The target is a PTS sugar transporter subunit IIA from an unclassified Bifidobacterium, and the sequence shown may be only one domain of it.

Target sequence: MRLIVEWEPTNAAMIIDKFSLFAWFKEFAWRHGLISERSTVTAMLKNRECAGDTSLSETLANPHIQSSTVIEPALVFLKLPVPCSGWGTTPISRVLFTLLPEDVTTAQVAPLENFYRQIAEEDVMRKLCSDELREVESVFEALDVGNIQTINN

Starting binder, a minibinder: SRKERLRKLYEYARSVDDERQALLDLALFARIFVGPGTPSGRRLEEALDAGAQESVSGRRSRREEAYRRVMAVIREILNE

This is the structural model for those sequences.
Amino acid sequence: MRLIVEWEPTNAAMIIDKFSLFAWFKEFAWRHGLISERSTVTAMLKNRECAGDTSLSETLANPHIQSSTVIEPALVFLKLPVPCSGWGTTPISRVLFTLLPEDVTTAQVAPLENFYRQIAEEDVMRKLCSDELREVESVFEALDVGNIQTINN
Amino acid sequence: SRKERLRKLYEYARSVDDERQALLDLALFARIFVGPGTPSGRRLEEALDAGAQESVSGRRSRREEAYRRVMAVIREILNE
């Protein structure tokens, strides 16, 4: 499973709403080898959000897709330099992208289920929504499922 | 509130044609809105564990059964 923390990227100035966020993420996912093609990723993310928003808290959204274009399971945590609109009345400042391949195994899903079980604890969710990079990293480190790639801009 | 978010998730899961997508959303979000240390949280985890293998590796009929089981538990929680 890929674990990436992208902290306040300098190339994120164009992110102002859901569409620009998903356009940015499509290019990010392509650059990092998370997807085998990018032509459908923005549309899939948009379609999921249109059917019902994926907010987990006042400041955190969790856009997610399962698709054959996804190479391996991935969690991508994005801390925005500027909050973005499009999730109800409160701007989102943190985005957790969850990517799954079309044909996942139980072994591939188990770490993801464990992650979501952990962030269901209020103290863990508070850390995930913190302005402190080290607190956010500690949530992913507790998964014990591989190396976290942190991009601190 | 957590219960209001759970109700919205339930209605979303009922509305989608694809039970795989519905199960993914239930597996990701439902436990967040119920609380892991409650009697309701334990019932939900049991339903998710019972269906977990079938939801990711099983045949369509097994996924449909897992979906119905999880939805029934959530419906009970919402009526408490």

All the structures described here, and every verdict on binding, come from computation; nothing has been measured at the bench.

### Round 1: Ile32Thr/Glu45Lys

The first round makes two substitutions in the binder, Ile32Thr on helix 2 and Glu45Lys on helix 3. The pair ranks lower than the starting design, which remains the best design so far. Ile32 lies against the target's Leu56, Tyr116, Ile119 and Ala120; Thr32 keeps only Ile119 and Ala120. Glu45 forms a salt bridge with the target's Arg117, and Lys45 has no lasting partner. A likely reason is that lysine replaces an attraction to Arg117 with a like charge, but the round cannot separate this from the change at 32.

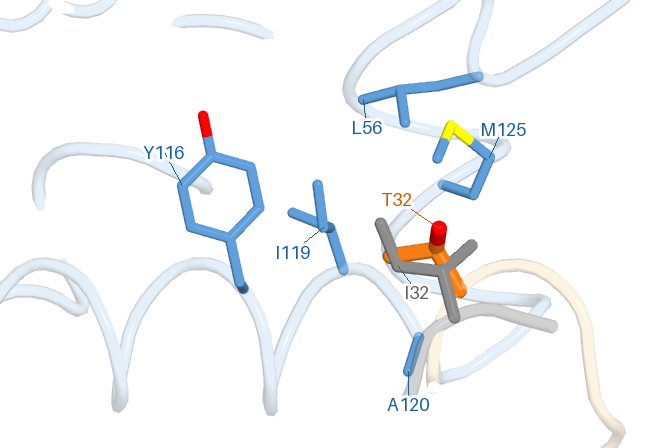
Close-up of Ile32Thr, with the old side chain gray, the new one orange and the target's Leu56, Tyr116, Ile119, Ala120 and Met125 blue. Throughout, dashed lines are the polar contacts of just the one model drawn; the text goes by what most predictions agree on, which may be fewer bonds.

### Round 2: Tyr12Asn/Arg20Met

Here the substitutions are Tyr12Asn on helix 1 and Arg20Met on helix 2. Together they are predicted to weaken binding severely, so the starting design is kept. In it, Tyr12 hydrogen-bonds to the target's Arg48 and lies over Arg48 and Ala51, while Arg20 forms a salt bridge with the target's Glu102. With both changed, the model no longer settles on a dependable arrangement, so new contacts cannot be read. The double change plausibly costs both an aromatic surface and a charge pair, though which loss matters more stays open.

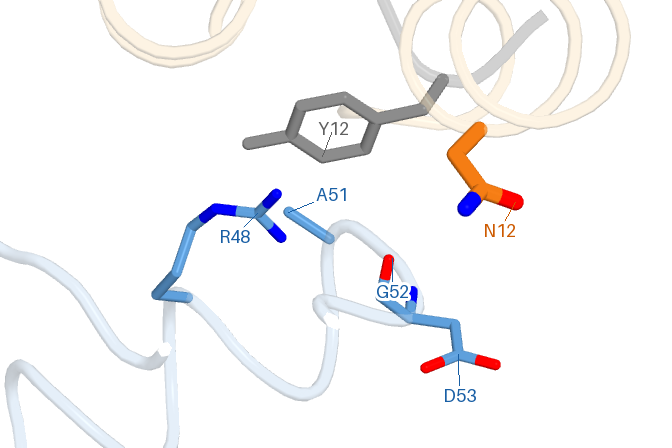
Close-up of Tyr12Asn, showing the target's Arg48, Ala51, Gly52 and Asp53.

### Round 3: Leu28Ala

A single substitution on helix 2, Leu28Ala, comes out far behind in the prediction, and the starting design still leads. Leu28 rests against the target's Leu112 and Tyr116. Once it is alanine, the modelled complex loses its reliable placement, and no replacement contacts can be described. Because nothing else changes, the effect belongs to this position. The probable cause is lost hydrophobic bulk: alanine is nonpolar too, but much smaller.

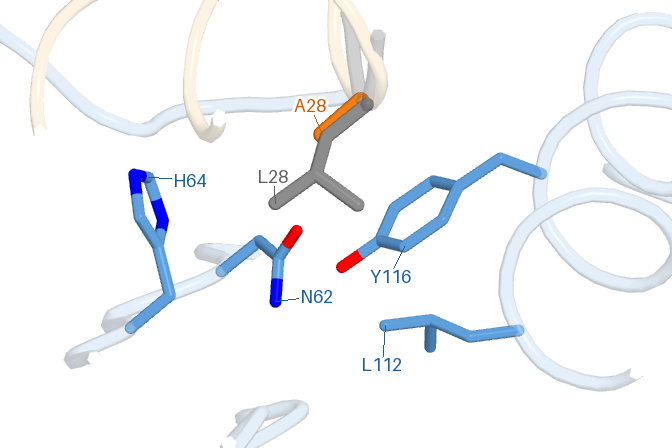
Close-up of Leu28Ala, showing the target's Asn62, His64, Leu112 and Tyr116.

### Round 4: Arg20Lys/Leu28Asp

This round combines Arg20Lys and Leu28Asp, both on helix 2. The predicted effect is strongly negative, and the starting design carries on unchanged. Before the change, Arg20 pairs with the target's Glu102 and Leu28 covers the target's Leu112 and Tyr116. Afterwards the binder has no trustworthy position on the target. Lysine keeps the positive charge at 20, whereas aspartate puts a negative charge where a greasy side chain sat, so the change at 28 is the likelier culprit. The pairing leaves that unproven.

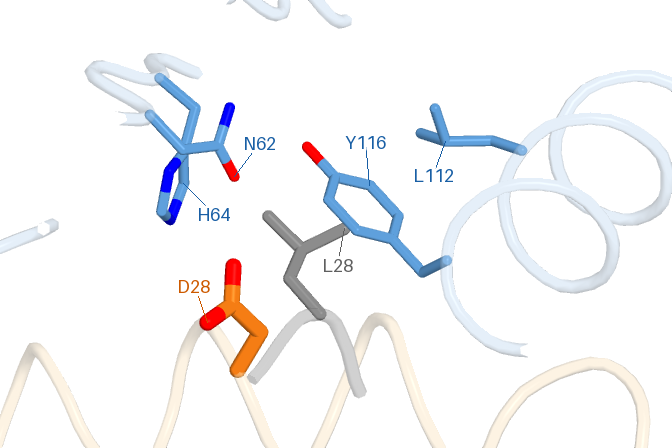
Close-up of Leu28Asp, showing the target's Asn62, His64, Leu112 and Tyr116.

### Round 5: Glu45Ala

Glu45Ala, on helix 3, ranks level with the starting design, which is retained. The substitution removes the salt bridge between the binder's Glu45 and the target's Arg117, and Ala45 makes no lasting contact in its place. The charge pair therefore seems to contribute little to the predicted binding, perhaps because bringing the charges together costs each of them some of its water.

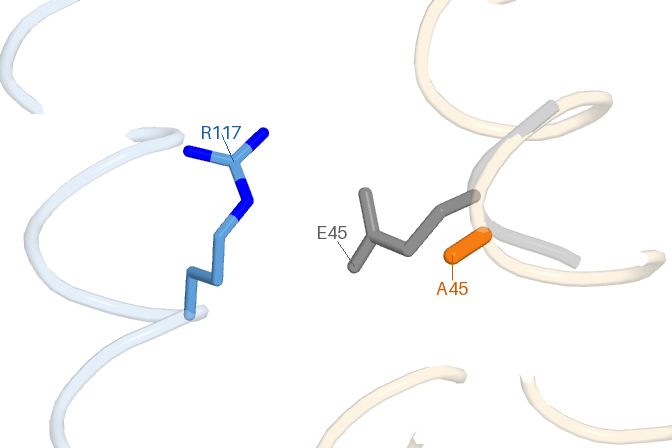
Close-up of Glu45Ala, showing the target's Arg117.

### Round 6: Gly35Asn

Gly35Asn changes the loop that follows helix 2. It ranks higher than the starting design and becomes the best design so far. Neither glycine nor asparagine at 35 has a lasting contact with the target. Elsewhere, the binder's Tyr12 loses its hydrogen bond to the target's Arg48, and Leu24 loses its contact with the target's Leu100. The contacts thus offer no explanation for the gain. One possibility is that asparagine, less flexible than glycine, steadies the loop.

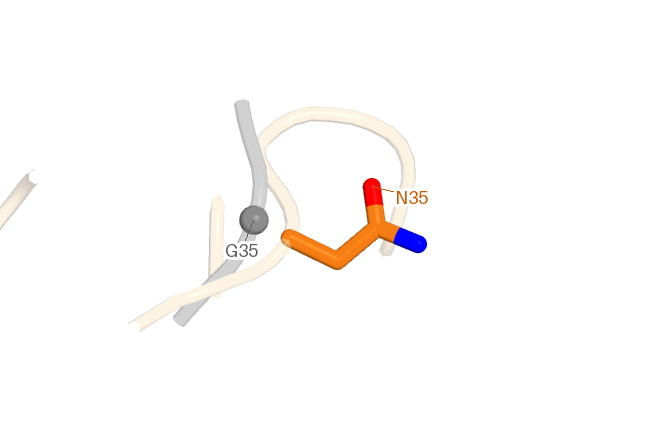
Close-up of Gly35Asn, with no target residue close enough to be drawn.

### Round 7: Phe29Trp/Glu45Lys

Built on the Asn35 design, this round joins Phe29Trp on helix 2 to Glu45Lys on helix 3. The combination is predicted to weaken binding by a wide margin, and the Asn35 design stays in front. Phe29 touches the target's His64 and Tyr116. Trp29 reaches further, to Thr54, Leu56, Asn62, His64 and Tyr116, with a hydrogen bond to Asn62. Lys45 gives up the salt bridge with the target's Arg117, and the binder's Arg31 also loses one with the target's Glu113. Extra contact around the tryptophan does not rescue the design, and the contacts alone do not show how the blame divides.

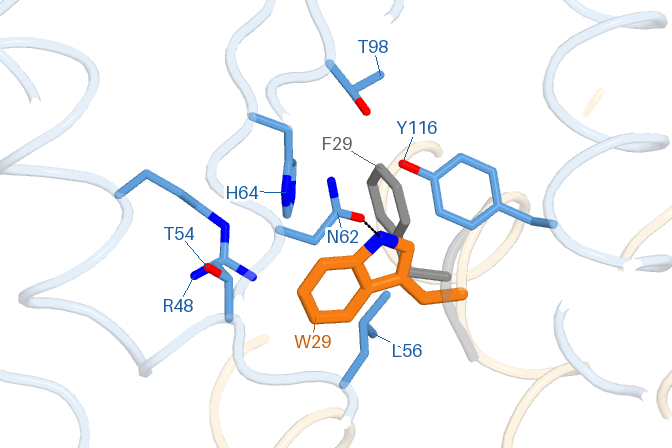
Close-up of Phe29Trp, showing the target's Arg48, Thr54, Leu56, Asn62, His64, Thr98 and Tyr116.

### Round 8: Asp25Glu/Arg31His

Two substitutions on helix 2, Asp25Glu and Arg31His, come out ahead in the prediction, and both are carried forward with Asn35. Glu25 preserves everything Asp25 does: the salt bridge with the target's Arg48, and the hydrogen bond and packing with His64. Arg31 pairs with the target's Glu113 but also sits near the like-charged Arg117. His31 hydrogen-bonds to Glu113 and still touches Arg117, though it gives up Tyr116. Less repulsion from Arg117 may help, since histidine is usually less positively charged than arginine. The share owed to each substitution is unknown.

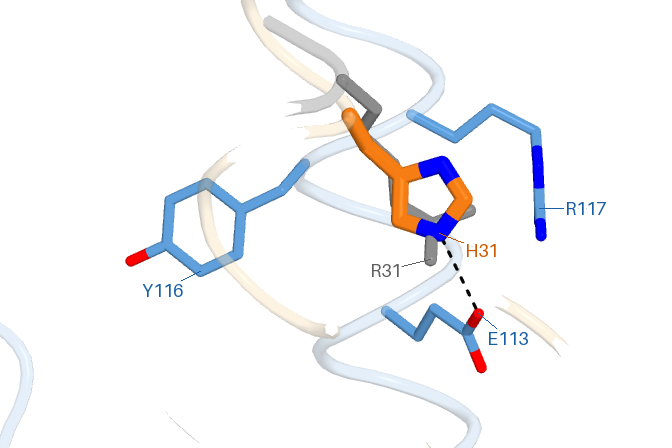
Close-up of Arg31His, showing the target's Glu113, Tyr116 and Arg117.

### Round 9: Ile32Ala

Ile32Ala, on helix 2, is predicted to strengthen binding and takes over as the best design so far. Ile32 presses against the target's Leu56, Tyr116 and Ile119. Ala32 keeps only Ile119 among those side-chain contacts, while its backbone now hydrogen-bonds with the backbone of Tyr116. The smaller side chain may let the two backbones come together, an inference that also allows for a gain despite the lost hydrophobic contact. Round 1 placed threonine here, but alongside Lys45 and in an earlier design, so the two results are not a clean comparison.

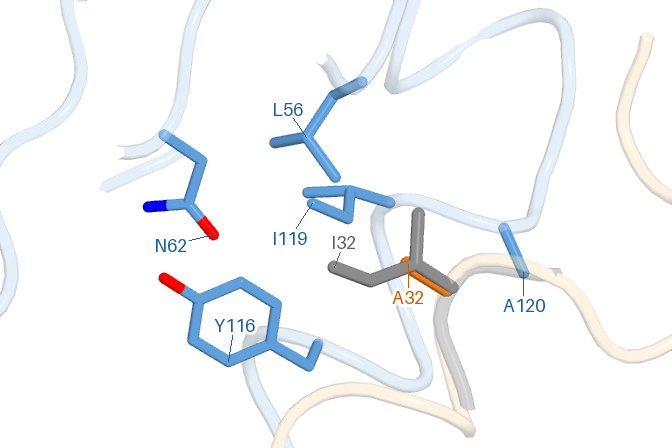
Close-up of Ile32Ala, showing the target's Leu56, Asn62, Tyr116, Ile119 and Ala120.

### Round 10: Ala27Met

Ala27Met, also on helix 2, ranks lower than the Ala32 design, which is kept. Ala27 only grazes the target's Glu113, and the longer methionine does no better. Meanwhile the neighboring Leu28 loses its contact with Glu113. The added nonpolar bulk apparently finds no useful surface beside this acidic residue.

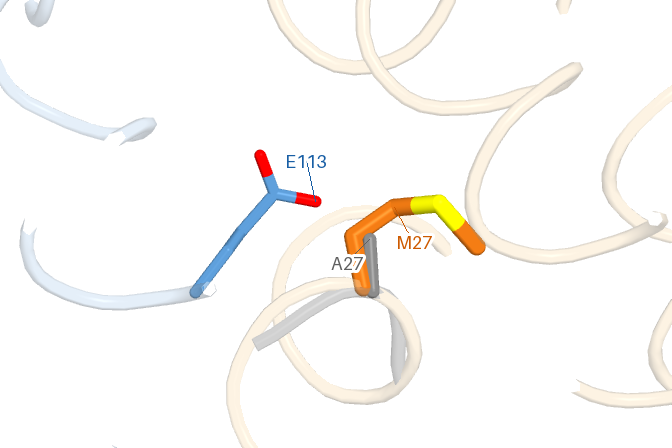
Close-up of Ala27Met, showing the target's Glu113.

### Round 11: Ser15Arg

With Ser15Arg on helix 1, the prediction is essentially unchanged, and the Ala32 design remains the reference. Ser15 has no stable contact with the target; Arg15 gains a hydrogen bond to the backbone of the target's Ala51. That bond brings no visible benefit, possibly because holding a long, flexible side chain in place offsets it.

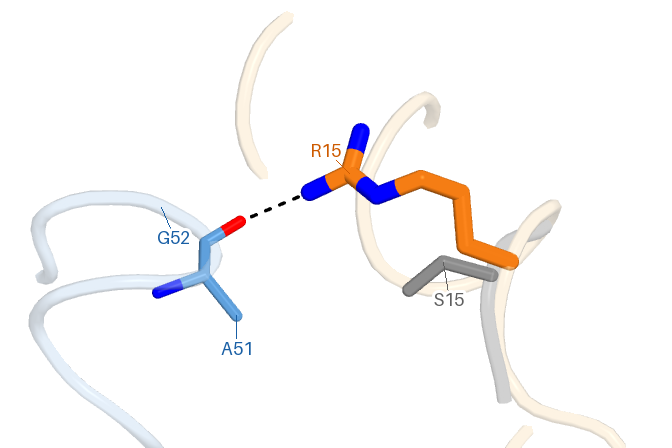
Close-up of Ser15Arg, showing the target's Ala51 and Gly52.

### Round 12: Val56Ile

Val56Ile, on helix 3, neither gains nor loses ground in the prediction, so valine stays. Both side chains pack against the target's Val104, Thr105 and Val109. Away from the substitution, the binder's Arg5 loses its hydrogen bond to the backbone of the target's Ser55. Valine and isoleucine are similar nonpolar residues, which fits the near-identical ranking.

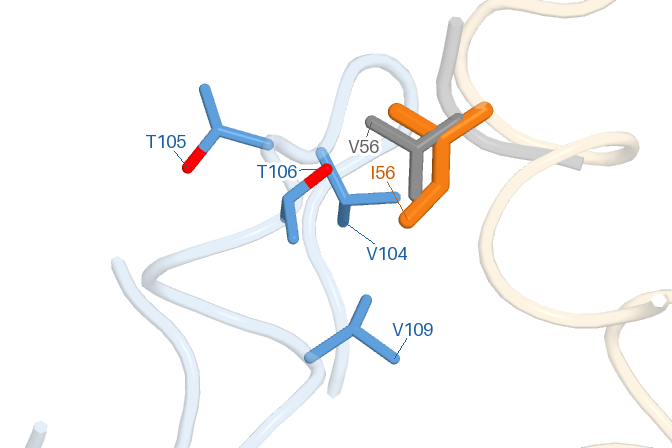
Close-up of Val56Ile, showing the target's Val104, Thr105, Thr106 and Val109.

### Round 13: Ser57Glu

Ser57Glu, next along helix 3, ranks about even with the best design so far and is not carried forward. Ser57 makes no lasting contact, whereas Glu57 hydrogen-bonds to the target's Thr106. As a guess, the new bond merely replaces interactions with water.

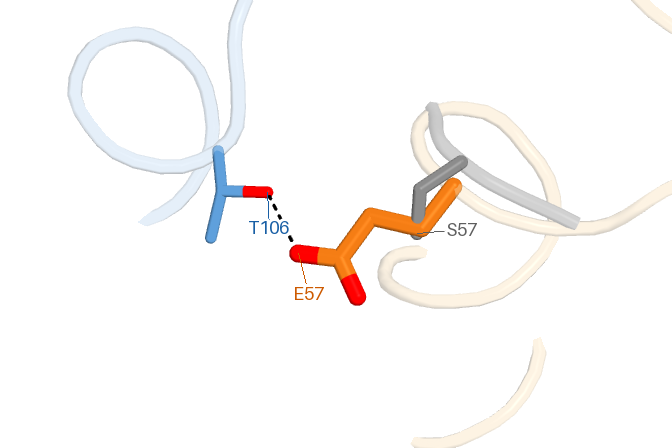
Close-up of Ser57Glu, showing the target's Thr106.

### Round 14: Val56Ile/Arg60Glu

Val56Ile returns, now joined by Arg60Glu on helix 4. The pair makes no clear difference to the predicted ranking, and the Ala32 design holds its place. Ile56 again covers the target's Val104, Thr105 and Val109, as valine does. Position 60 lacks a stable target contact with either charge, which probably explains its tolerance of the reversal. Leu28 also picks up contact with the target's Val109, without a matching gain in rank.

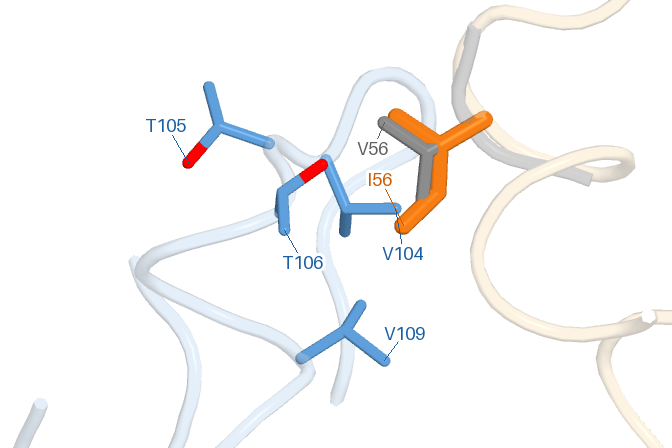
Close-up of Val56Ile, showing the target's Val104, Thr105, Thr106 and Val109.

### Round 15: Leu24Phe/Ala52Leu

This round enlarges two nonpolar side chains: Leu24Phe on helix 2 and Ala52Leu on helix 3. The predicted ranking hardly moves, and neither is kept. Phe24 turns Leu24's light touch on the target's Gln66, Leu100, Val104 and Val109 into fuller packing, and Leu52 does the same against Val109 and Glu113. In exchange, the binder's Val56 loses Val109. The larger side chains may simply be trading places on the same surface.

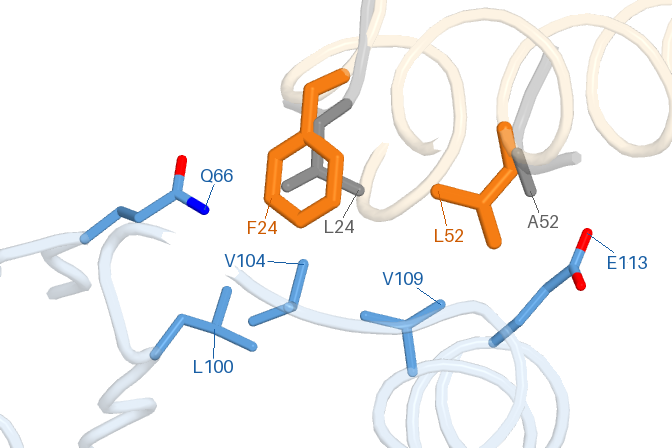
Close-up of Leu24Phe and Ala52Leu, showing the target's Gln66, Leu100, Val104, Val109 and Glu113.

### Round 16: Ala52Leu

Ala52Leu alone also finishes about level, leaving the Ala32 design in place. Leu52 packs more fully on the target's Val109 and Glu113, but Val56 again gives up Val109. Arg5 loses its hydrogen bond to the backbone of Ser55, and His31 loses Tyr116. Local gains offset by losses elsewhere would fit this result.

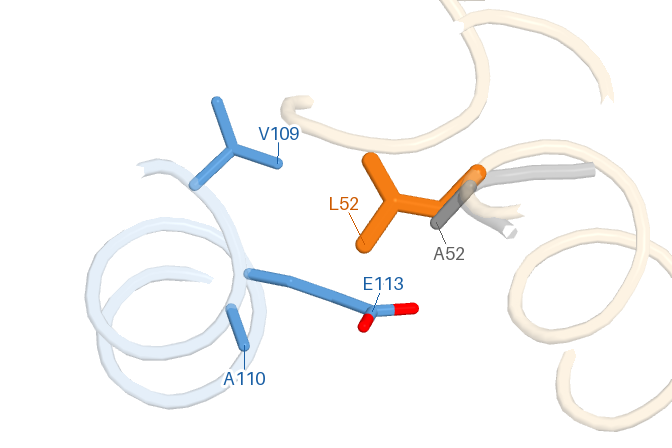
Close-up of Ala52Leu, showing the target's Val109, Ala110 and Glu113.

### The design that leads, and what the target wants

The overall best is the design reached in round 9, carrying Gly35Asn, Asp25Glu, Arg31His and Ile32Ala. It is predicted to bind far better than the starting design, with a confidently modelled interface.

Final binder: SRKERLRKLYEYARSVDDERQALLELALFAHAFVNPGTPSGRRLEEALDAGAQESVSGRRSRREEAYRRVMAVIREILNE

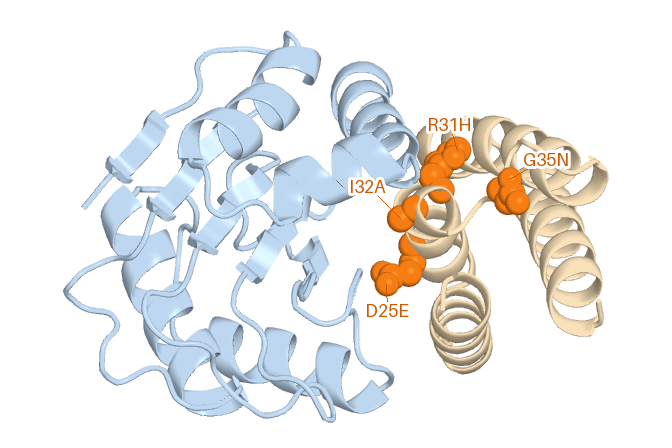
The whole final complex, with the target pale blue, the binder pale orange and the side chains that differ from the start shown as orange spheres.

The predictions favor a binder whose helix 2 carries the center of the interface. Position 28 needs a bulky hydrophobic side chain: leucine meets the target's Leu100, Leu112 and Glu113 in the final model, alanine alone is heavily penalized, and aspartate fares as badly in a pair. Phenylalanine is the safer choice at 29, against His64, Thr98 and Tyr116, although tryptophan was tried only with Lys45. Position 32 favors small alanine, close to Tyr116 and Ile119. Position 27 is also better left as alanine than enlarged to methionine.

Around that center, charge and polarity should match the target. An acid at 25 suits Arg48 and His64, and histidine at 31 suits Glu113 beside Arg117, though the gain from Glu25 and His31 is shared. Keeping Tyr12 and Arg20 is prudent, since losing both is costly, but their separate worth is unresolved. At 45, the salt bridge with Arg117 looks dispensable, as alanine does equally well; lysine appears only in pairs that rank lower, so it is best avoided without being called the cause.

On helix 3, position 56 accepts valine or isoleucine against Val104, Thr105 and Val109, and a larger residue at 52 brings no gain. Asparagine at 35 is favored for reasons the contacts do not reveal. The broader caution is that added contacts, whether from Trp29, Arg15, Glu57 or Leu52, do not by themselves improve the predicted binding.